The surface this binder covers is a patch of helix and neighbouring loops on an anti-sigma factor antagonist from Candidatus Raymondbacteria bacterium RIFOXYD12_FULL_49_13. The binder is a nanobody, and residues are numbered sequentially along each chain, without an antibody numbering scheme. Every structure and binding outcome here comes from prediction, and none has been measured.

Target sequence: MEKKECIVETEEHGMYSLVKVGGYLTANNVLKLRTAFEQSVSIGHSRMAIDLSQVEFIDSVGIGLLVNIKRKLDETEGMFGIINPSKVVSDVFEVSHTDKYFPIYLGIEDLDTIFG

Starting nanobody: QVQLVETGGGSVQAGDSLTLSCAASERTGIYLAIGWYRQVPGKEREPVAALDLVTGYPNYADSVEGRFTISRDNAKNTMYLRMSSLKPEDTAVYYCAAFVIDPDLDLPFYWGQGTQVTVSS

Modelled complex:
């Protein structure tokens, strides 16, 4: 089976960026998410919600990028949050214990309540 | 903060087997990946084997695939590189490495001190 795609869509909301990730977040395709992060920072957003509800697979490089994004936002007194991780991602977070490291938000209807 | 200590290096003959061990001093971090690198004098350090602890999948350099096996003993916080069918070109200093996250750690990536492996014809 060949590589799966990483699909990244960004919505800019007044005070924060909502980044929606789909497909595979792995060593072969993390660039799209890194680019979306850098673009959001370049327009002055230091708060980022990353929606992982459509992620089908993630590896250690994908998690490493999420860690790096969180660290960079923390350095600027920003905010990082993971929104509605898929079951695959949730299971990976639990087994790897990274759920204790990331702020994770489930079932949120109004992101402005958290990120606004 | 994380200390990685390699053991098991030494001098052997071509065709022999050798197992390297890497013990990690700290167990509170979240280990995402572990690996083995090697360095021949005058060359850059090169990857040999890695284990993605998120997926469980190992990865090997082409030059060692089929001969080397990376593994981990979770209970002892120790990782291994079993090297079989050793060749003179496997002669190098071998380093273990770990990708670890923890709010209390300064850096996410750690190296051991290295252990010499010498393979004679």
């Amino acid at each position: 089976m060949e590589k799966k795609e990483c699909i990244v869509e960004t919505e800019e909301h007044g005070m924060y960026s909502l980044v929606k990730v789909g497909g595979y977040l792995t060593a072969n395709n993390v660039l799209k998410l890194r680019t979306a992060f850098e673009q959001s920072v370049s327009i002055g957003h230091s708060r980022m919600a990353i929606d992982l509800s459509q992620v089908e697979f993630i590896d250690s490089v994908g998690i490493g990028l999420l860690v790096n994004i969180k660290r960079k936002l923390d350095e600027t007194e920003g905010m990082f949050g993971i929104i509605n991780p898929s079951k695959v991602v949730s299971d990976v977070f639990e087994v790897s214990h990274t759920d204790k490291y990331f702020p994770i938000y489930l079932g949120i209807e109004d992101l402005d309540t958290i990120f606004g | 903060q994380v200390q990685l200590v390699e053991t098991g290096g030494g001098s052997v003959q071509a065709g022999d087997s050798l197992t390297l061990s890497c013990a990690a001093s700290e167990r509170t971090g979240i280990y995402l990946a572990i690996g083995w690198y090697r360095q021949v004098p005058g060359k850059e350090r090169e990857p040999v084997a890695a284990l993605d602890l998120v997926t469980g999948y190992p990865n090997y350099a082409d030059s060692v695939e089929g001969r080397f096996t990376i593994s981990r003993d979770n209970a002892k916080n120790t990782m291994y590189l079993r090297m079989s069918s050793l060749k003179p070109e496997d002669t190098a200093v071998y380093y273990c490495a770990a990708f670890v996250i923890d709010p209390d750690l300064d850096l996410p990536f750690y190296w051991g001190q290295g252990t010499q492996v010498t393979v004679s014809s």

In the starting model, the binder's CDR2 sits over target residues Phe57 to Ser60, with binder Asp52 hydrogen-bonding to Ser60 and with Val54 and Thr55 packed alongside. CDR1 contributes Ile30 and Leu32. In CDR3, Phe99 meets target Gly64, Ile101 meets target Val67 and Tyr101, and Pro103 also touches that tyrosine.

In the first trial, introducing I30Q+D52L+Y57Q is predicted to lower binding sharply. Binder Ile30 had rested against target His97 and Thr98, while Tyr57 only grazed target Phe57. Leucine at 52 cannot reproduce the aspartate's hydrogen bonds to the side chain and backbone of target Ser60. The variant has no reliably modelled position on the target, and the mutations' separate effects are unknown.

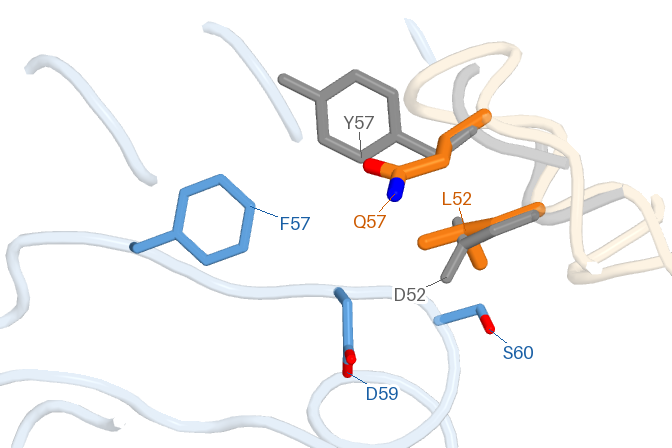
D52L and Y57Q, laid onto the earlier pose near target Phe57, Asp59 and Ser60, with old side chains gray, new ones orange and target residues blue. These views use one predicted model apiece and draw its polar contacts as dashes; the text goes by what most predictions agree on, which may be fewer bonds.

Following L32T+D52N+V54K, the target is expected to be bound far less well than by the starting design, still the best so far. Binder Leu32 had touched target Ile63, and Val54 was tucked among Asp59, Ser60, Ile63 and Val92. A long, charged lysine plausibly suits that partly hydrophobic spot badly, but the other mutations could also explain why no dependable complex emerges.

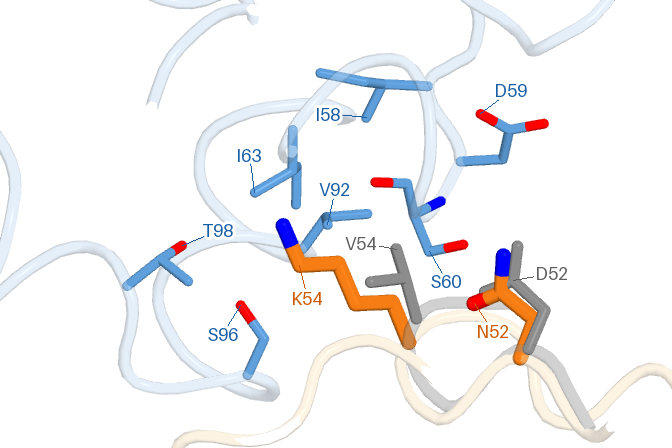
V54K and D52N, laid onto the earlier pose near target Asp59, Ser60, Ile63 and Val92.

Versus the best design so far, A33H binds worse in the prediction. Binder Ala33, in CDR1, only brushes target Ser60. The variant's placement is uncertain, so crowding by the larger histidine ring is only a possible explanation.

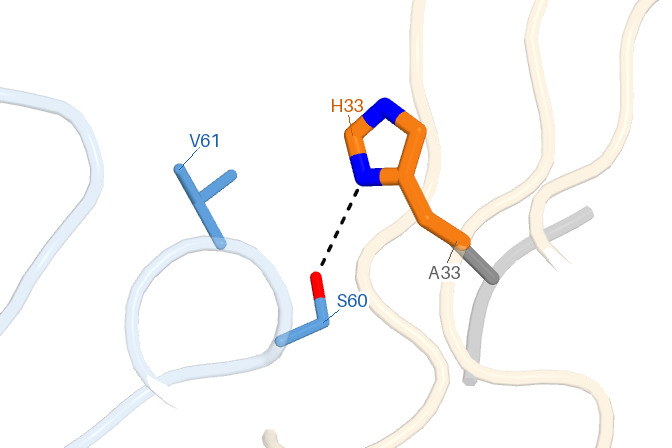
A33H beside target Ser60 and Val61.

Introducing I30W+T55L+F99T greatly weakens predicted binding. The trial alters every binder loop at once: Ile30 against target His97 and Thr98, Thr55 against Phe57 and Asp59, and Phe99 against Gly64. With no trustworthy model of the new complex, we cannot say which change matters.

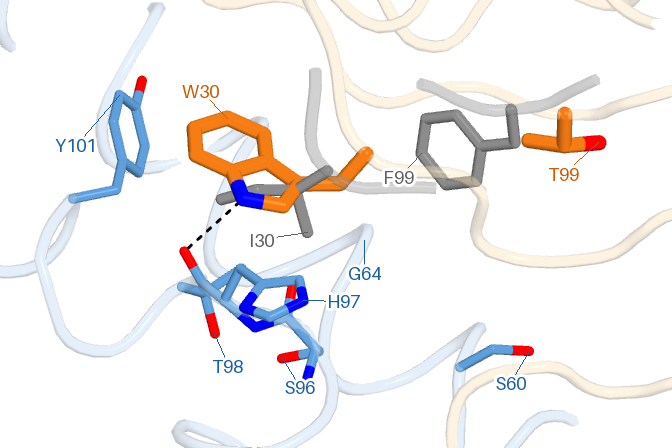
I30W and F99T with target Gly64, His97 and Thr98.

Following L32N, the target is predicted to be bound much more weakly, and the binder no longer docks convincingly. Here the cause is a single mutation. Asparagine is close to leucine in size but polar, which suggests that the hydrophobic contact with target Ile63, or the leucine's support of its own loop, matters in this design.

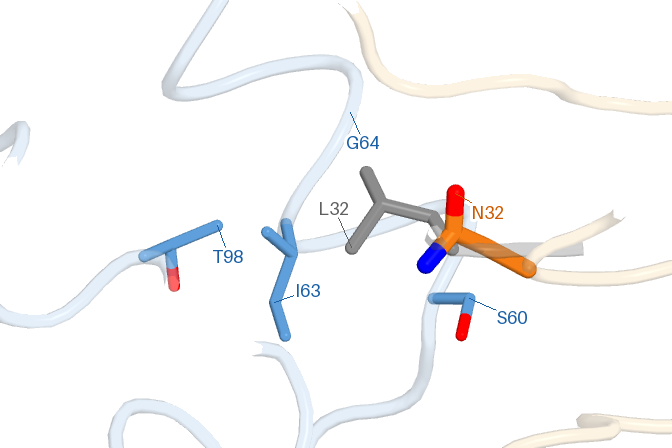
L32N with target Ser60, Ile63 and Gly64.

Against the best design so far, D52T is computed to bind far worse, with no settled placement. Binder Asp52 lies near target Asp59, so removing its negative charge might seem helpful. Threonine, however, is shorter in reach and branched, and probably cannot reproduce the hydrogen bonds to target Ser60. Those bonds may be worth more than the repulsion costs.

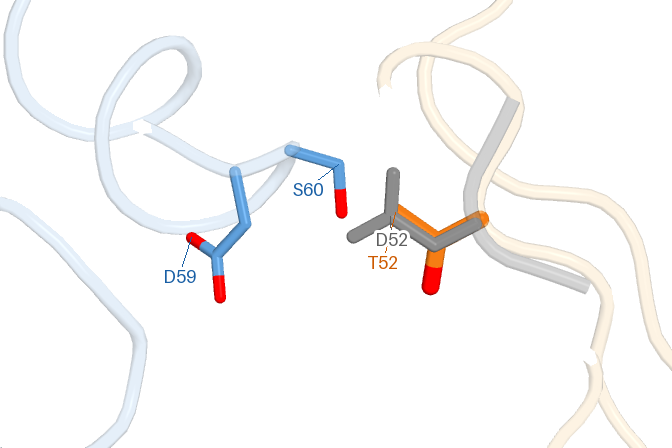
D52T, laid onto the earlier pose beside target Asp59 and Ser60.

Introducing I30F+V54S+P108M lowers predicted binding steeply. Binder Pro108 had no lasting target contact, and phenylalanine adds bulk where Ile30 met target His97 and Thr98. Serine at 54 removes nonpolar surface that faced target Ile63 and Val92, a plausible cost, but the complex is too uncertain to separate these effects.

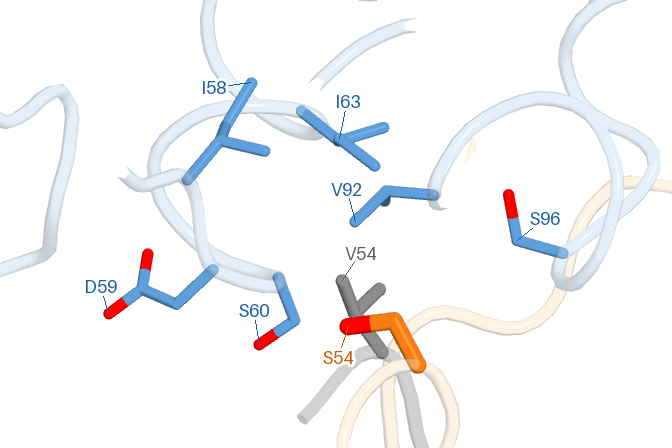
V54S, laid onto the earlier pose near target Asp59, Ser60, Ile63 and Val92.

Following D52E+T55A+I101N, the target is expected to be bound far more poorly, again without a reliable model. Glutamate keeps the charge of binder Asp52 but lengthens its reach toward target Ser60. Alanine trims the side chain touching target Phe57 and Asp59, and asparagine puts a polar group where binder Ile101 met target Val67 and Tyr101. Any of these could contribute.

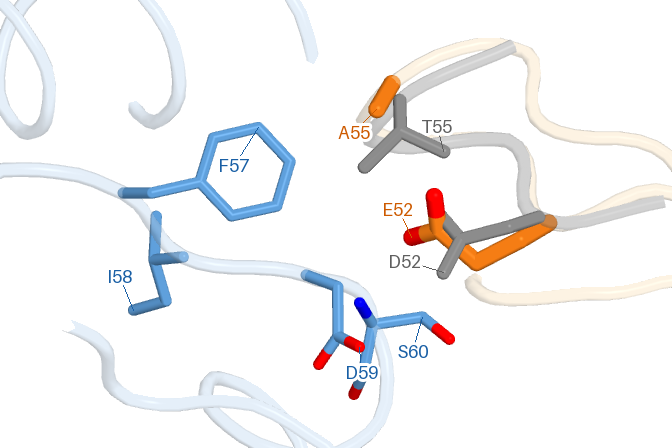
D52E and T55A, laid onto the earlier pose near target Phe57, Asp59 and Ser60.

Versus the best design so far, L105F+D106R+L107V is predicted to bind better. Neither CDR3 leucine had held a steady contact, and Asp106 only skimmed target Arg71. Now binder Phe105 lies against target Arg71 and Tyr101, its backbone hydrogen-bonding to Arg71, and Val107 meets target Val67. Elsewhere, binder Tyr57 settles against target Phe57, while Phe99 leaves target Gly64.

The new packing may explain the gain, since Arg106 brings a positive charge close to target Arg71, which would ordinarily be a cost. No mutation can take sole credit, and all are carried forward.

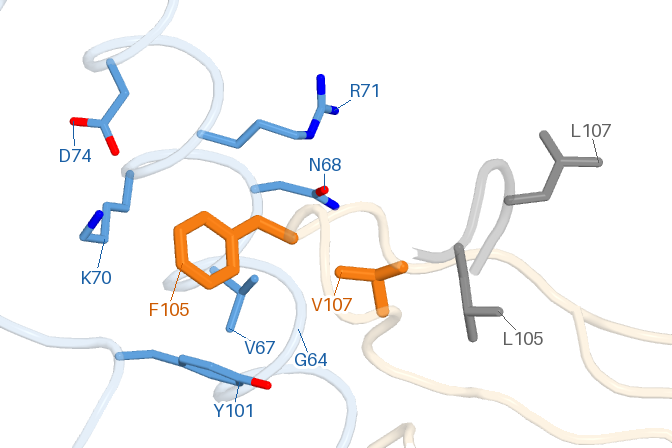
L105F and L107V, with the old binder laid onto the new pose, near target Val67, Arg71 and Tyr101.

Introducing G29Y raises predicted binding, and this variant becomes the best design so far. Neither glycine nor tyrosine at this CDR1 position keeps contact with the target, so direct contacts do not explain the result. Binder Arg106 does gain packing against target Arg71, and Val107 against Gly64. Replacing a flexible glycine may steady the loops indirectly.

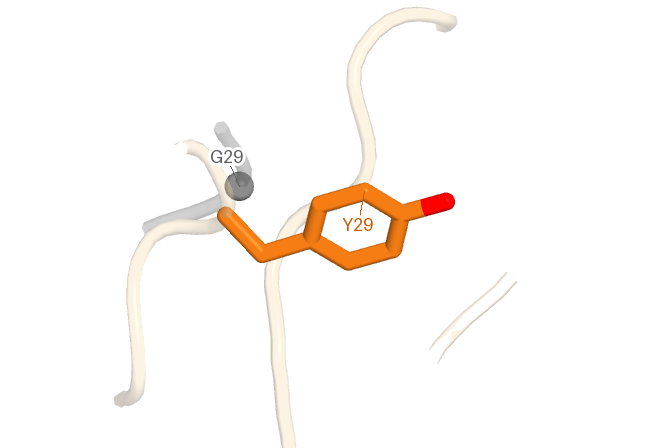
G29Y, with no target residue close enough to be drawn.

Following A33L+T55N+V107Y, modelled binding falls far below that of the best design so far, and the binder cannot be placed with confidence. Binder Val107 had been nestled against target Gly64, Val67 and Asn68, where tyrosine may be too large. But leucine also adds bulk near target Ser60, and asparagine changes the side chain facing Phe57 and Asp59, so the cause stays open.

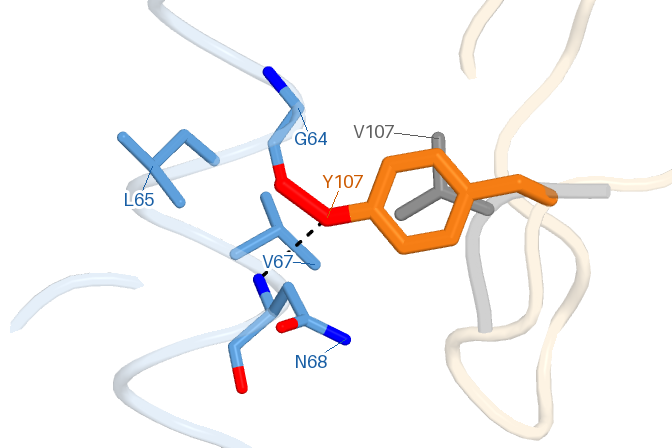
V107Y with target Gly64, Leu65, Val67 and Asn68.

Compared with the best design so far, V107N is predicted to bind much worse. Binder Asn107 still touches target Val67 and hydrogen-bonds to the backbone of Gly64, while Val54 gains contact with target Ile63. The valine's packing against Gly64 and Asn68 is gone, however. A new hydrogen bond need not be a net gain, because a polar group must give up water to form it.

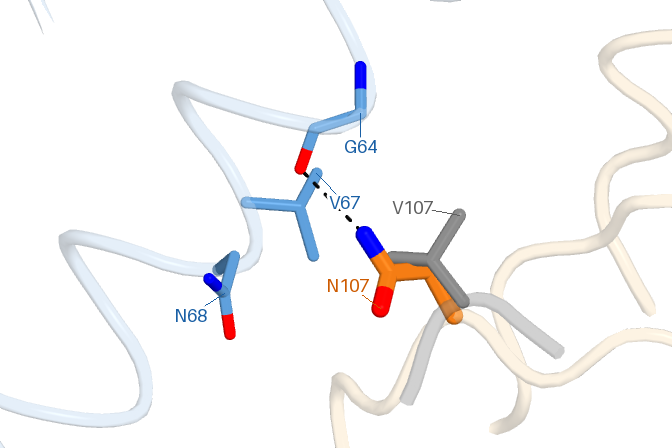
V107N against target Gly64, Val67 and Asn68.

Introducing V107S causes a large drop in predicted binding. The small, polar serine only grazes target Gly64 and Val67. Binder Ile30, Phe99 and Phe105 pick up contacts with target Tyr101, Gly64 and Lys70 respectively, but these apparently cannot replace the valine's close fit against the helix.

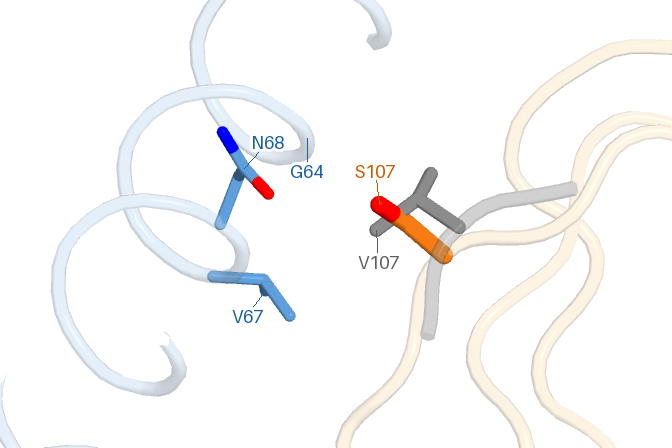
V107S beside target Gly64, Val67 and Asn68.

Following F105W, the target is predicted to be bound better than by the best design so far, and the tryptophan is kept. In the preceding model, binder Phe105 rests on target Tyr101. Trp105 retains that contact and also reaches target Val67. Its broader ring system probably covers more of this hydrophobic surface.

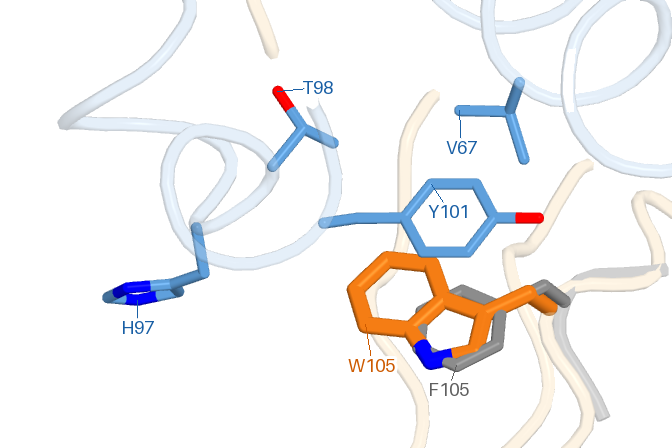
F105W with target Val67, His97, Thr98 and Tyr101.

Versus the best design so far, V107I binds worse in the model. Binder Ile107 keeps target Val67 and Asn68 but loses Gly64, and Phe99 loses its contact with target Val61. Isoleucine is just one carbon larger than valine, so this site seems to select for shape as well as hydrophobicity.

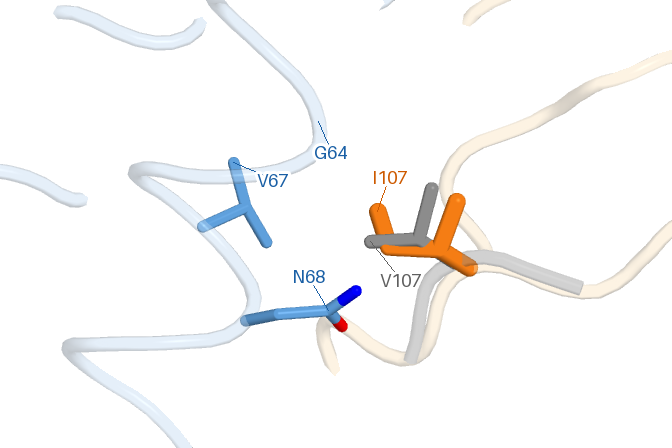
V107I against target Gly64, Val67 and Asn68.

Introducing R106P is expected to reduce binding heavily. Proline removes the like-charge pairing with target Arg71, but also nearly all of the packing against it. The backbone hydrogen bond from binder Asp104 to Arg71 disappears, as do the contacts of binder Tyr57 with target Phe57 and Phe99 with Val61. New contacts form with target Gly64, His97 and Tyr101. Such widespread change suggests that proline's constrained backbone reshapes CDR3, so this trial says little about charge alone.

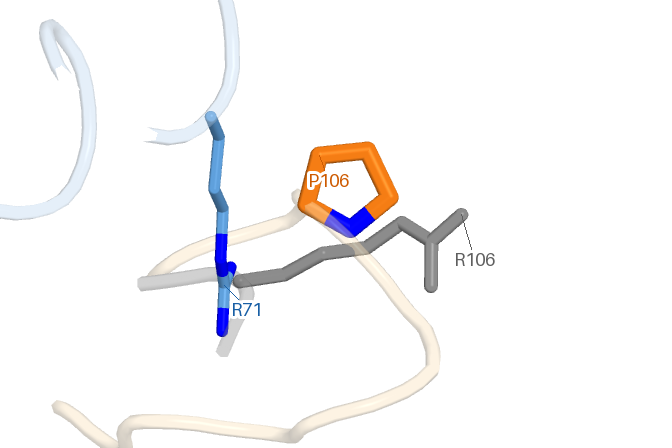
R106P beside target Arg71.

Following V107P, the target is predicted to be bound far more weakly. Binder residue 107 leaves target Gly64, Val67 and Asn68 and makes only glancing contact with Arg71. Again the Asp104 hydrogen bond is lost, along with the binder's packing against target Phe57 and Val61, while contacts appear at Gly64, His97 and Thr98 through other binder residues. This proline, too, probably distorts the loop.

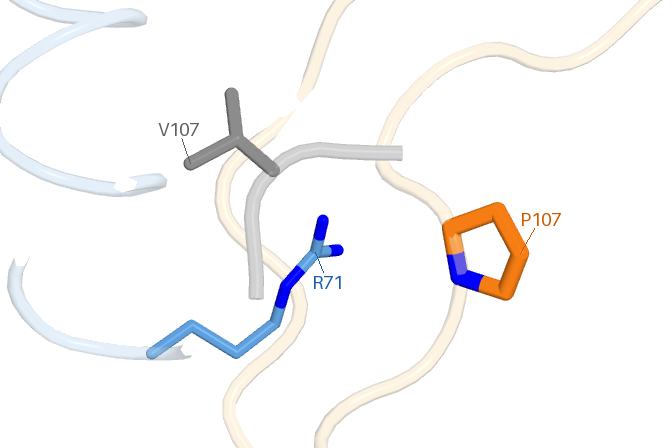
V107P, with the old binder laid onto the new pose, near target Arg71.

Versus the best design so far, F99T is predicted to bind about equally well, and it is not adopted. Binder Phe99 lies against target Ser60 and Val61, whereas Thr99 has no persistent contact. The ring seems dispensable in this design: a visible contact does not necessarily contribute much.

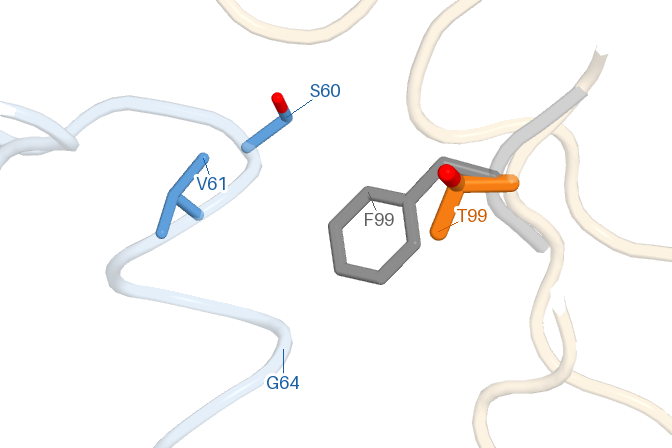
F99T near target Ser60, Val61 and Gly64.

The best design overall differs from the start by G29Y+L105W+D106R+L107V. It is predicted to bind far better than the starting nanobody, and its interface is modelled with confidence.

Final nanobody: QVQLVETGGGSVQAGDSLTLSCAASERTYIYLAIGWYRQVPGKEREPVAALDLVTGYPNYADSVEGRFTISRDNAKNTMYLRMSSLKPEDTAVYYCAAFVIDPDWRVPFYWGQGTQVTVSS

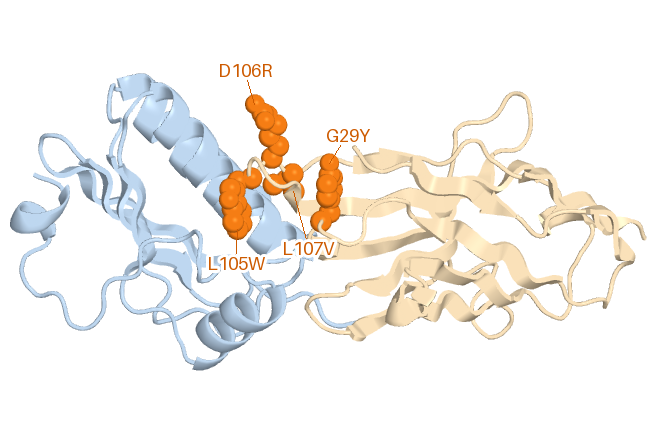
The whole final complex, with the target pale blue, the binder pale orange and side chains that differ from the start as orange spheres.

The predictions favor a binder that holds both ends of this patch. At one end, they favor keeping binder Asp52 hydrogen-bonded to target Ser60, despite nearby Asp59. Val54, Thr55 and Tyr57 pack around it, though none was tested alone. At the other end, they favor a compact, nonpolar valine at binder position 107 against target Gly64, Val67 and Asn68, and a broad aromatic at 105 across target Val67 and Tyr101, with binder Ile101 also touching Val67. Target Arg71 is engaged by the backbone of binder Asp104 and by packing from Arg106. Tyrosine at binder position 29 helps, apparently indirectly, while position 99 tolerates a smaller residue.

The predictions argue against polar or larger side chains at binder position 107, proline at 106 or 107 and, judging from the starting design, asparagine at 32 or histidine at 33. They also caution against removing a like-charge pair when the same side chain supplies hydrogen bonds or packing.